# Designing a minibinder for ribosomal protein mL67

The target is large ribosomal subunit protein mL67 from Schizosaccharomyces.

Target sequence: MLEKNKYLYIFRHIQTNQVLLSQGNVLKKTALFQLPYPLQKPVAPNGMRPAKLRKDHWVPLLKVEFPNESMFQSVFMQLLNYRKYRSVQPLTSDLLKLPIPVRRRKIMRQEVPNTIADLADILNKEKFPENSVRLQLSDKSDSEYADWPPSVQIDSEEIKLSRGFREKTTVDEAR

Starting binder sequence: QEVNFAYYNFGFSQVPIAQEAFKEAKKLKTEEERKEVIRRIAKENGLGKRTTKRIIRVITRILR

Predicted starting complex, target first:
């Protein structure tokens, strides 16, 4: 029959290392609302909310399978709230004295480790049964950004991008 | 006394722990003393070894 969604998908931008949270394995344009609203023109590559979604610029970072939809929704909303809270914190003086493109890159480079740490923090606080949450990463070394509770089973296989459906060459350094 | 670095380097619930660890480590002179106090504070707050190692790396770099 119809199944309720119990999967969390997290994507990383290939250039900026920004992160998007998704309920589906294909990003929707509305996911772009998770990115900070543009404040200034960038000197570096797009560190702002783009006008349209370039699906070939976003690659899988990780996937989480929860026991049910309710647990997925709880974790998903908490992650979104953490990102929103972090985005409104004032910048420190050491960041403010950097040139704008350097400052933006330094902040954006932390999105991957910070998102992974936030996910683990939420999972450590939740009382999920042992091995009930399956985590799969595109790069298994990224699991080192956090300490995982017994509820999390880290999949031995990394996520692969292409599964045979026709897409433009999305992670295109090979071209 | 810039403790807001924590918001840019750590997960949400780790921020106050990292801020406390920074304040205590700043009082000490040697890097080894700083690492030890950070380890103690992290352990008292239930943080795992990988998270503790990351906090040490960030804070000792700032205080160097």
């Amino acid at each position: 029959m119809l199944e309720k969604n119990k999967y969390l998908y997290i994507f990383r931008h290939i250039q900026t290392n920004q992160v998007l949270l998704s309920q589906g394995n294909v990003l929707k344009k509305t996911a772009l609302f998770q990115l900070p609203y543009p404040l200034q023109k960038p000197v570096a590559p797009n560190g702002m909310r783009p006008a349209k979604l370039r699906k070939d610029h976003w690659v899988p970072l990780l996937k989480v399978e929860f026991p049910n939809e309710s647990m997925f929704q709880s974790v998903f909303m908490q992650l979104l709230n953490y990102r929103k809270y972090r985005s409104v914190q004032p910048l420190t003086s050491d960041l403010l004295k950097l040139p704008i493109p350097v400052r933006r890159r330094k902040i954006m480079r932390q999105e991957v480790p910070n998102t992974i740490a936030d996910l683990a923090d939420i999972l450590n606080k939740e009382k999920f049964p042992e091995n009930s949450v399956r985590l799969q990463l595109s790069d298994k070394s990224d699991s080192e950004y956090a300490d995982w509770p017994p509820s999390v089973q880290i999949d031995s296989e990394e996520i692969k991008l292409s599964r045979g459906f026709r897409e433009k060459t999305t992670v295109d350094e090979a071209r | 006394q810039e403790v807001n670095f924590a918001y840019y380097n750590f997960g949400f619930s780790q921020v106050p722990i990292a801020q406390e660890a920074f304040k205590e480590a700043k009082k000490l002179k040697t890097e080894e003393e700083r690492k030890e106090v950070i380890r103690r504070i992290a352990k008292e707050n239930g943080l795992g070894k990988r998270t503790t190692k990351r906090i040490i790396r960030v804070i000792t770099r700032i205080l160097r």

All structures and outcomes here are computed predictions, and none has been confirmed by experiment.

## E2P + Q14M + K49M

How does the starting design respond to swaps in its opening loop, first helix and third helix?

Prediction: The mutant ranks worse and is dropped. In the parent, Glu2 grazes target Thr92 and Ser93, Gln14 grazes target Ala117, and Lys49 has no lasting contact. The mutant cannot be placed reliably, which these faint contacts do not explain.

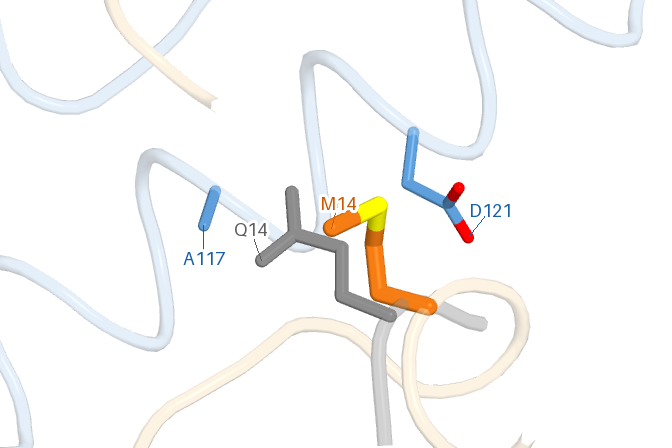
Q14M near target Ala117 and Asp121, with the old side chain gray, the new one orange and target residues blue. These views use one predicted model apiece and draw its polar contacts as dashes; the discussion ignores those that don't recur across predictions.

## E2W + Y8W

What do two tryptophans do in the opening loop?

Prediction: The calculation disfavors them. Binder Tyr8 lies against target Leu91 and Leu95 and hydrogen-bonds to the backbone of target Pro90. The mutant's placement is uncertain. Tryptophan's bulk and missing hydroxyl may be responsible, but so may E2W.

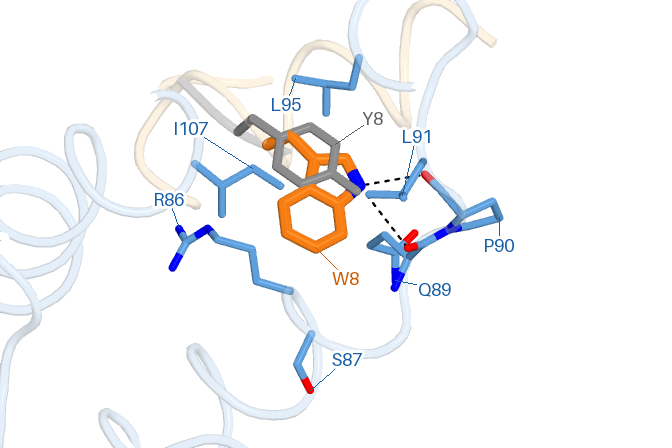
Y8W with target Pro90, Leu91 and Leu95.

## N9S + F10W + T51S

What follows from two serines and a larger aromatic ring?

Prediction: The swaps are about neutral, so the parent stays. The binder shifts: Ser9 meets target Pro113, and Ser51 keeps a hydrogen bond to target Asp147. However, position 10 loses its backbone bond to target Asn114, and binder Tyr8 leaves both target leucines. Gains and losses may cancel.

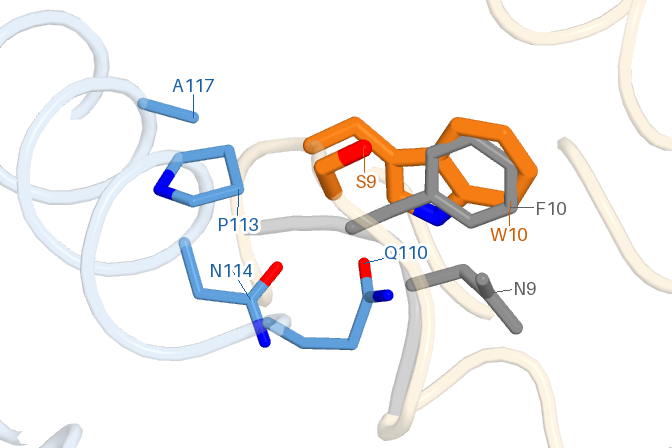
F10W + N9S with target Gln110, Pro113, Asn114 and Ala117.

## Q14M

How does this first-helix methionine fare alone?

Prediction: It is deleterious. The parent's Gln14 only brushes target Ala117, yet replacing it leaves no dependable model of the complex. The contacts offer no reason, but this swap alone could account for the first mutant's decline.

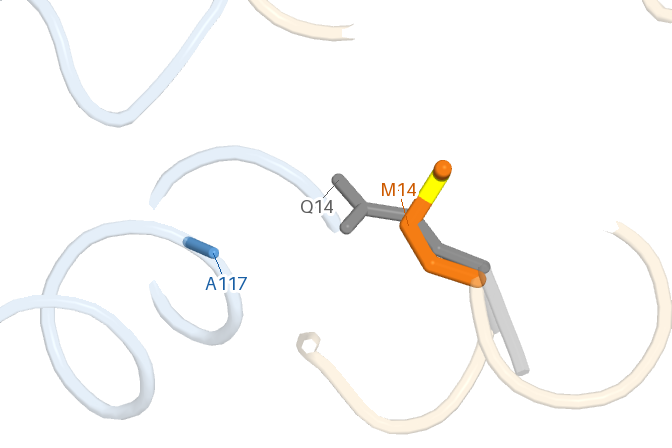
Q14M beside target Ala117.

## A6Q + N9P + F10I

What happens when the loop takes glutamine, proline and isoleucine?

Prediction: The mutant ranks far better and becomes the parent. The binder repositions. Where Ala6 had no steady partner, Gln6 touches target Gln89 and makes backbone hydrogen bonds to target Arg86 and Asn114. Pro9 rests on target Pro113 and Tyr145, whereas Asn9 only skimmed the surface. Ile10 keeps the backbone bond to Arg86 but loses the one to Asn114.

The backbones of binder Phe12 and Ser13 also gain bonds to target Asp121. Proline may stiffen the loop while offering a nonpolar ring, though no single swap can be credited.

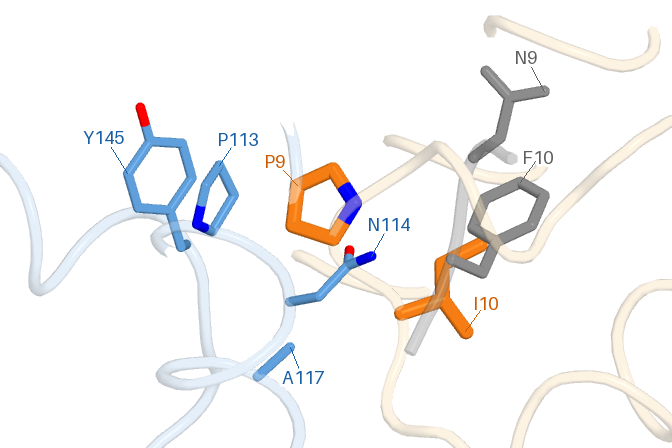
N9P + F10I with target Pro113, Asn114 and Tyr145, the old binder overlaid on the new pose.

## I10Q + F12W + Q14M

How do swaps around the start of the first helix play out?

Prediction: They are strongly disfavored, and the parent is kept. Its Phe12 nestles against target Tyr82, Tyr85, Arg86 and Gln89. The mutant has no trustworthy placement. Tryptophan may crowd that site, but I10Q and the previously deleterious Q14M cloud the cause.

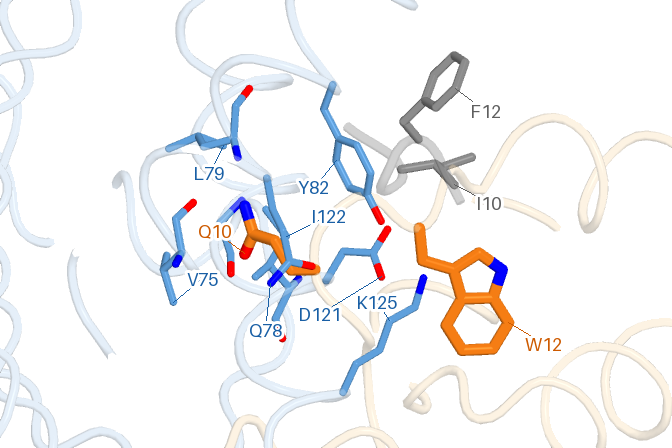
F12W + I10Q overlaid on the parent's pose, with target Tyr82, Asp121 and Ile122.

## F12Q + Q14R

What if the first helix becomes more polar?

Prediction: The mutant ranks far worse. Glutamine removes the ring that binder Phe12 sets against the target's tyrosines, while arginine replaces a glutamine resting on target Asp121. The arrangement of the complex becomes uncertain. Lost aromatic packing is a plausible cause, though it is not isolated.

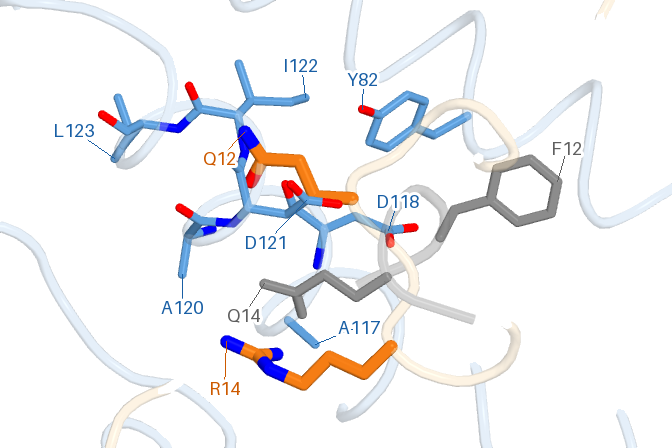
F12Q + Q14R overlaid on the parent's pose, with target Tyr82, Asp118 and Asp121.

## G11W

What does a large side chain do just before the first helix?

Prediction: The swap is highly deleterious. Binder Gly11 passes close to target Arg86, Ala117, Asp118 and Asp121, and with tryptophan the binder finds no reliable position. Glycine probably supplies either clearance or a backbone shape that other residues adopt poorly.

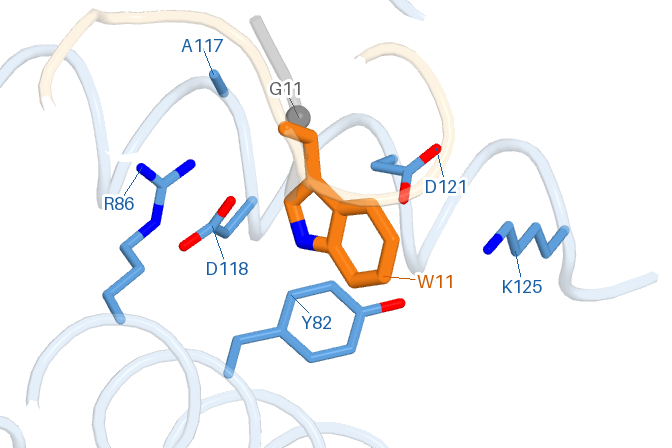
G11W among target Arg86, Ala117, Asp118 and Asp121.

## E2D + G11S + R50K

How do three chemically modest swaps add up?

Prediction: The calculation strongly disfavors them. The shorter Asp2 loses Glu2's contacts with target Thr92 and Ser93. Ser11 hydrogen-bonds to target Asp121, but binder residues 12 and 13 lose their backbone bonds to it, as if displaced. Lys50 gains a salt bridge to target Glu144 while losing arginine's bond to the backbone of target Ala146.

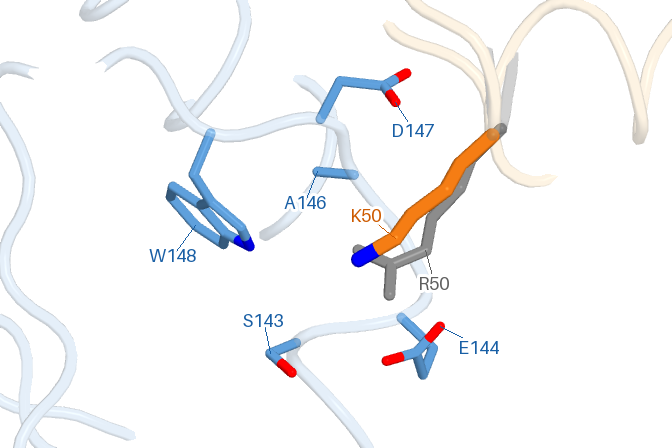
R50K with target Glu144, Ala146 and Asp147.

## Y7H + P9V

What comes of histidine and valine in the loop?

Prediction: This pair ranks far worse. Binder His7 touches target Leu95 as tyrosine did. Val9 keeps proline's contacts with target Pro113 and Tyr145 and adds a backbone bond to target Asn114. The contacts do not explain the drop; lost proline rigidity is one possibility.

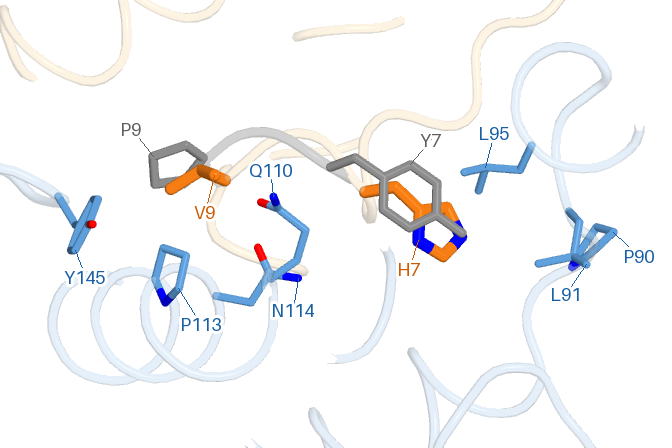
P9V + Y7H with target Leu95, Pro113, Asn114 and Tyr145.

## Q6K + P9A + T51I

How do lysine and alanine in the loop combine with isoleucine in the third helix?

Prediction: The combination is deleterious. Binder Lys6 preserves glutamine's contacts. Ala9 gains a backbone bond to target Asn114 but no longer reaches target Tyr145. Ile51, lacking a hydroxyl, gives up threonine's side-chain bond to target Asp147. Either loss could contribute.

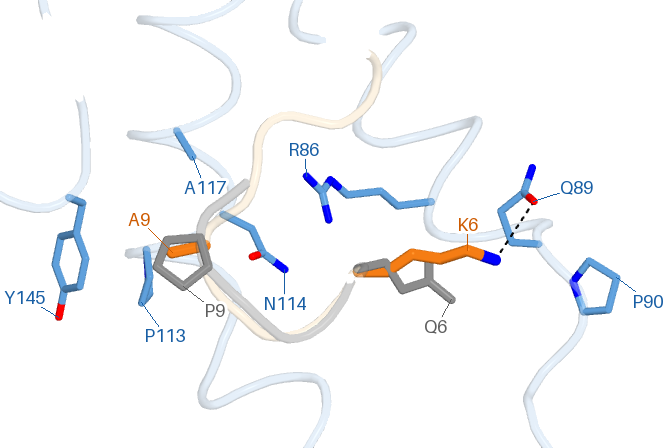
Q6K + P9A with target Arg86, Gln89, Pro113 and Tyr145.

## R50H

What is the effect of histidine at this third-helix position?

Prediction: The mutant ranks far below the parent. Binder His50 still touches target Glu144 and Asp147 but lacks arginine's hydrogen bond to the backbone of target Ala146. This acidic patch likely suits arginine's reach, charge and multiple hydrogen-bond donors, a combination lysine also fails to reproduce.

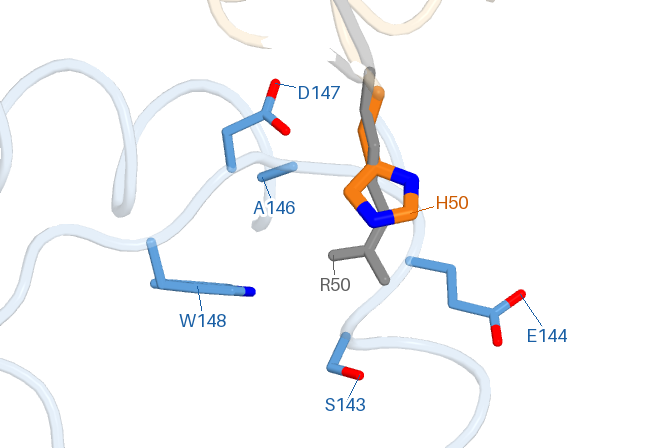
R50H with target Glu144, Ala146 and Asp147.

## G11D + S13R + K49I

What happens when the binder's charges are redistributed?

Prediction: The mutant is heavily disfavored and cannot be placed with confidence. Binder Asp11 would put negative charge near target Asp118 and Asp121. Arg13 replaces a serine that hydrogen-bonds to target Asp121 and Lys125. The parent's Lys49 uses its backbone to bond to target Asp147, making its swap harder to judge.

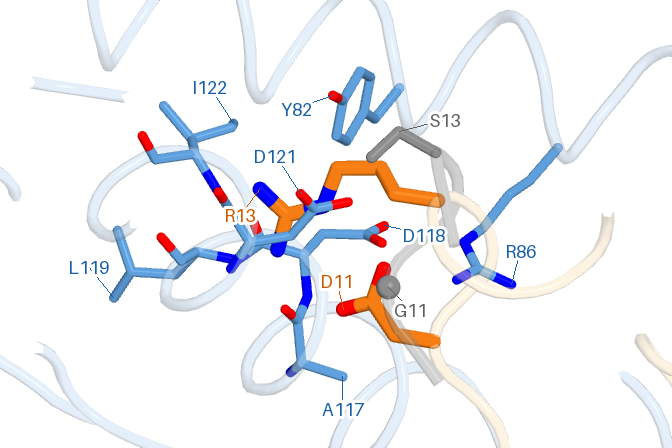
S13R + G11D overlaid on the parent's pose, with target Arg86, Asp118 and Asp121.

## Q14T + R50T

How does a threonine in each of two helices fare?

Prediction: The effect is strongly deleterious. Binder Thr14 barely reaches target Asp121, where glutamine rested. Thr50 hydrogen-bonds to target Asp147 but loses arginine's contact with target Glu144 and its bond to the Ala146 backbone. Both side chains may be too short.

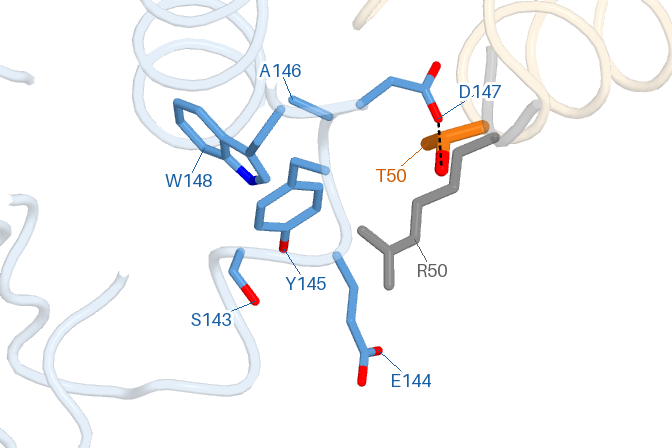
R50T with target Glu144, Ala146 and Asp147.

## N4D

What changes when a loop amide becomes an acid?

Prediction: The calculation favors the swap, giving a new parent. Binder Asn4 simply lies against target Thr92. Asp4 hydrogen-bonds to that threonine's side chain and backbone and also touches target Leu95. A carboxylate is a strong hydrogen-bond acceptor, which probably explains the gain.

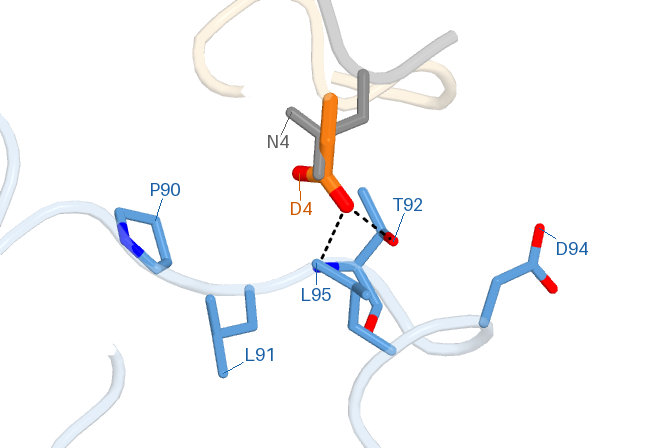
N4D with target Thr92 and Leu95.

## I10W + Q14R

What do tryptophan and arginine do on either side of the first helix's start?

Prediction: The mutant ranks far worse and is discarded. Binder Arg14 forms a salt bridge with target Asp121, but residues 12 and 13 lose their backbone bonds to it, and Ser13 releases target Lys125. Position 10 switches its backbone bond from target Arg86 to Asn114. The bridge apparently cannot repay this disruption. Trp10 appeared in an earlier neutral mutant, so its share is unclear.

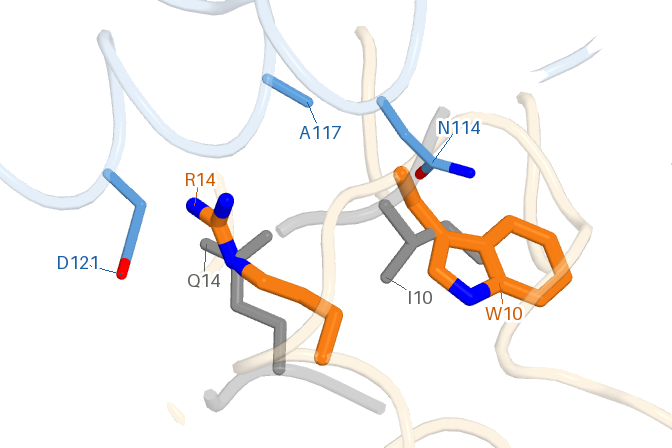
I10W + Q14R with target Asn114, Ala117 and Asp121.

## Y7E + V15I

How does an acid in the loop pair with a slightly larger helix residue?

Prediction: The pair is beneficial and is carried forward. Binder Tyr7 lay against target Leu91, Leu95, Ile107 and Gln110; Glu7 instead forms a salt bridge with target Lys106. Ile15 just brushes target Arg86, where valine had no steady contact. Binder Gln6 now bonds to Arg86 through its side chain, while Asp4 loses hydrogen bonding to target Thr92. The charge pairing may drive the gain, but it is not tested alone.

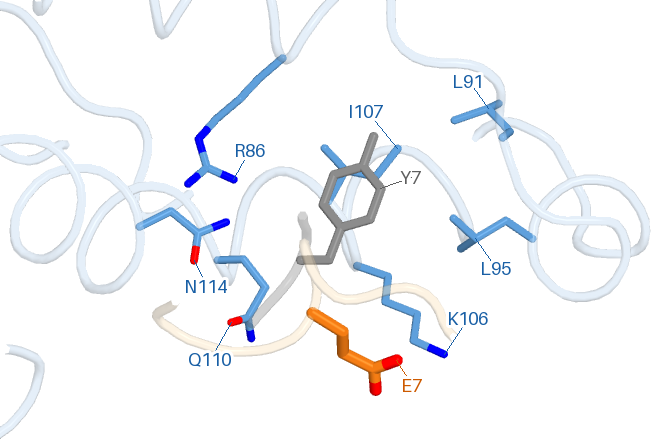
Y7E with target Leu95, Lys106, Ile107 and Gln110.

## What this target wants

The best design carries N4D + A6Q + Y7E + N9P + F10I + V15I. It ranks far better than the start, with a confidently predicted interface.

Final binder sequence: QEVDFQEYPIGFSQIPIAQEAFKEAKKLKTEEERKEVIRRIAKENGLGKRTTKRIIRVITRILR

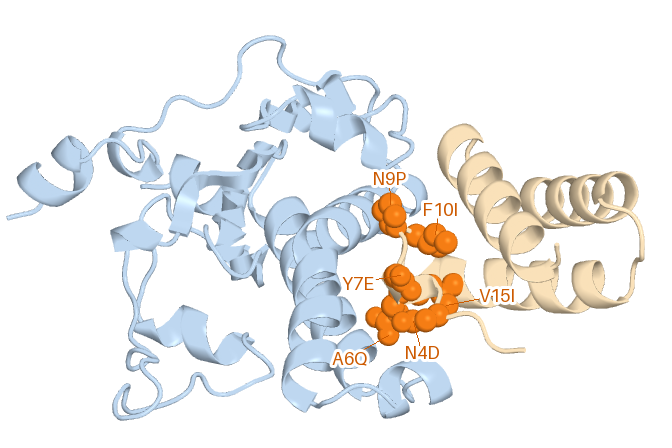
The final complex, with the target pale blue, the binder pale orange and side chains changed from the start as orange spheres.

In the binder's loop, the predictions favor acids at position 4, beside target Thr92, and position 7, facing target Lys106. They favor Gln6 by target Arg86, Pro9 on target Pro113 and Tyr145, and Ile10 with its backbone bonded to Arg86. Of these, only Asp4 is tested alone.

Around the first helix, they favor keeping Gly11, aromatic Phe12 against target Tyr82 and Tyr85, and polar Ser13 and Gln14 at target Asp121. In the third helix, they favor Arg50 at the target's acidic Glu144–Asp147 stretch, with a hydroxyl at position 51 for Asp147.

The predictions argue against adding a side chain at binder position 11, replacing Arg50 or Gln14, and gaining a salt bridge at the cost of established backbone hydrogen bonds.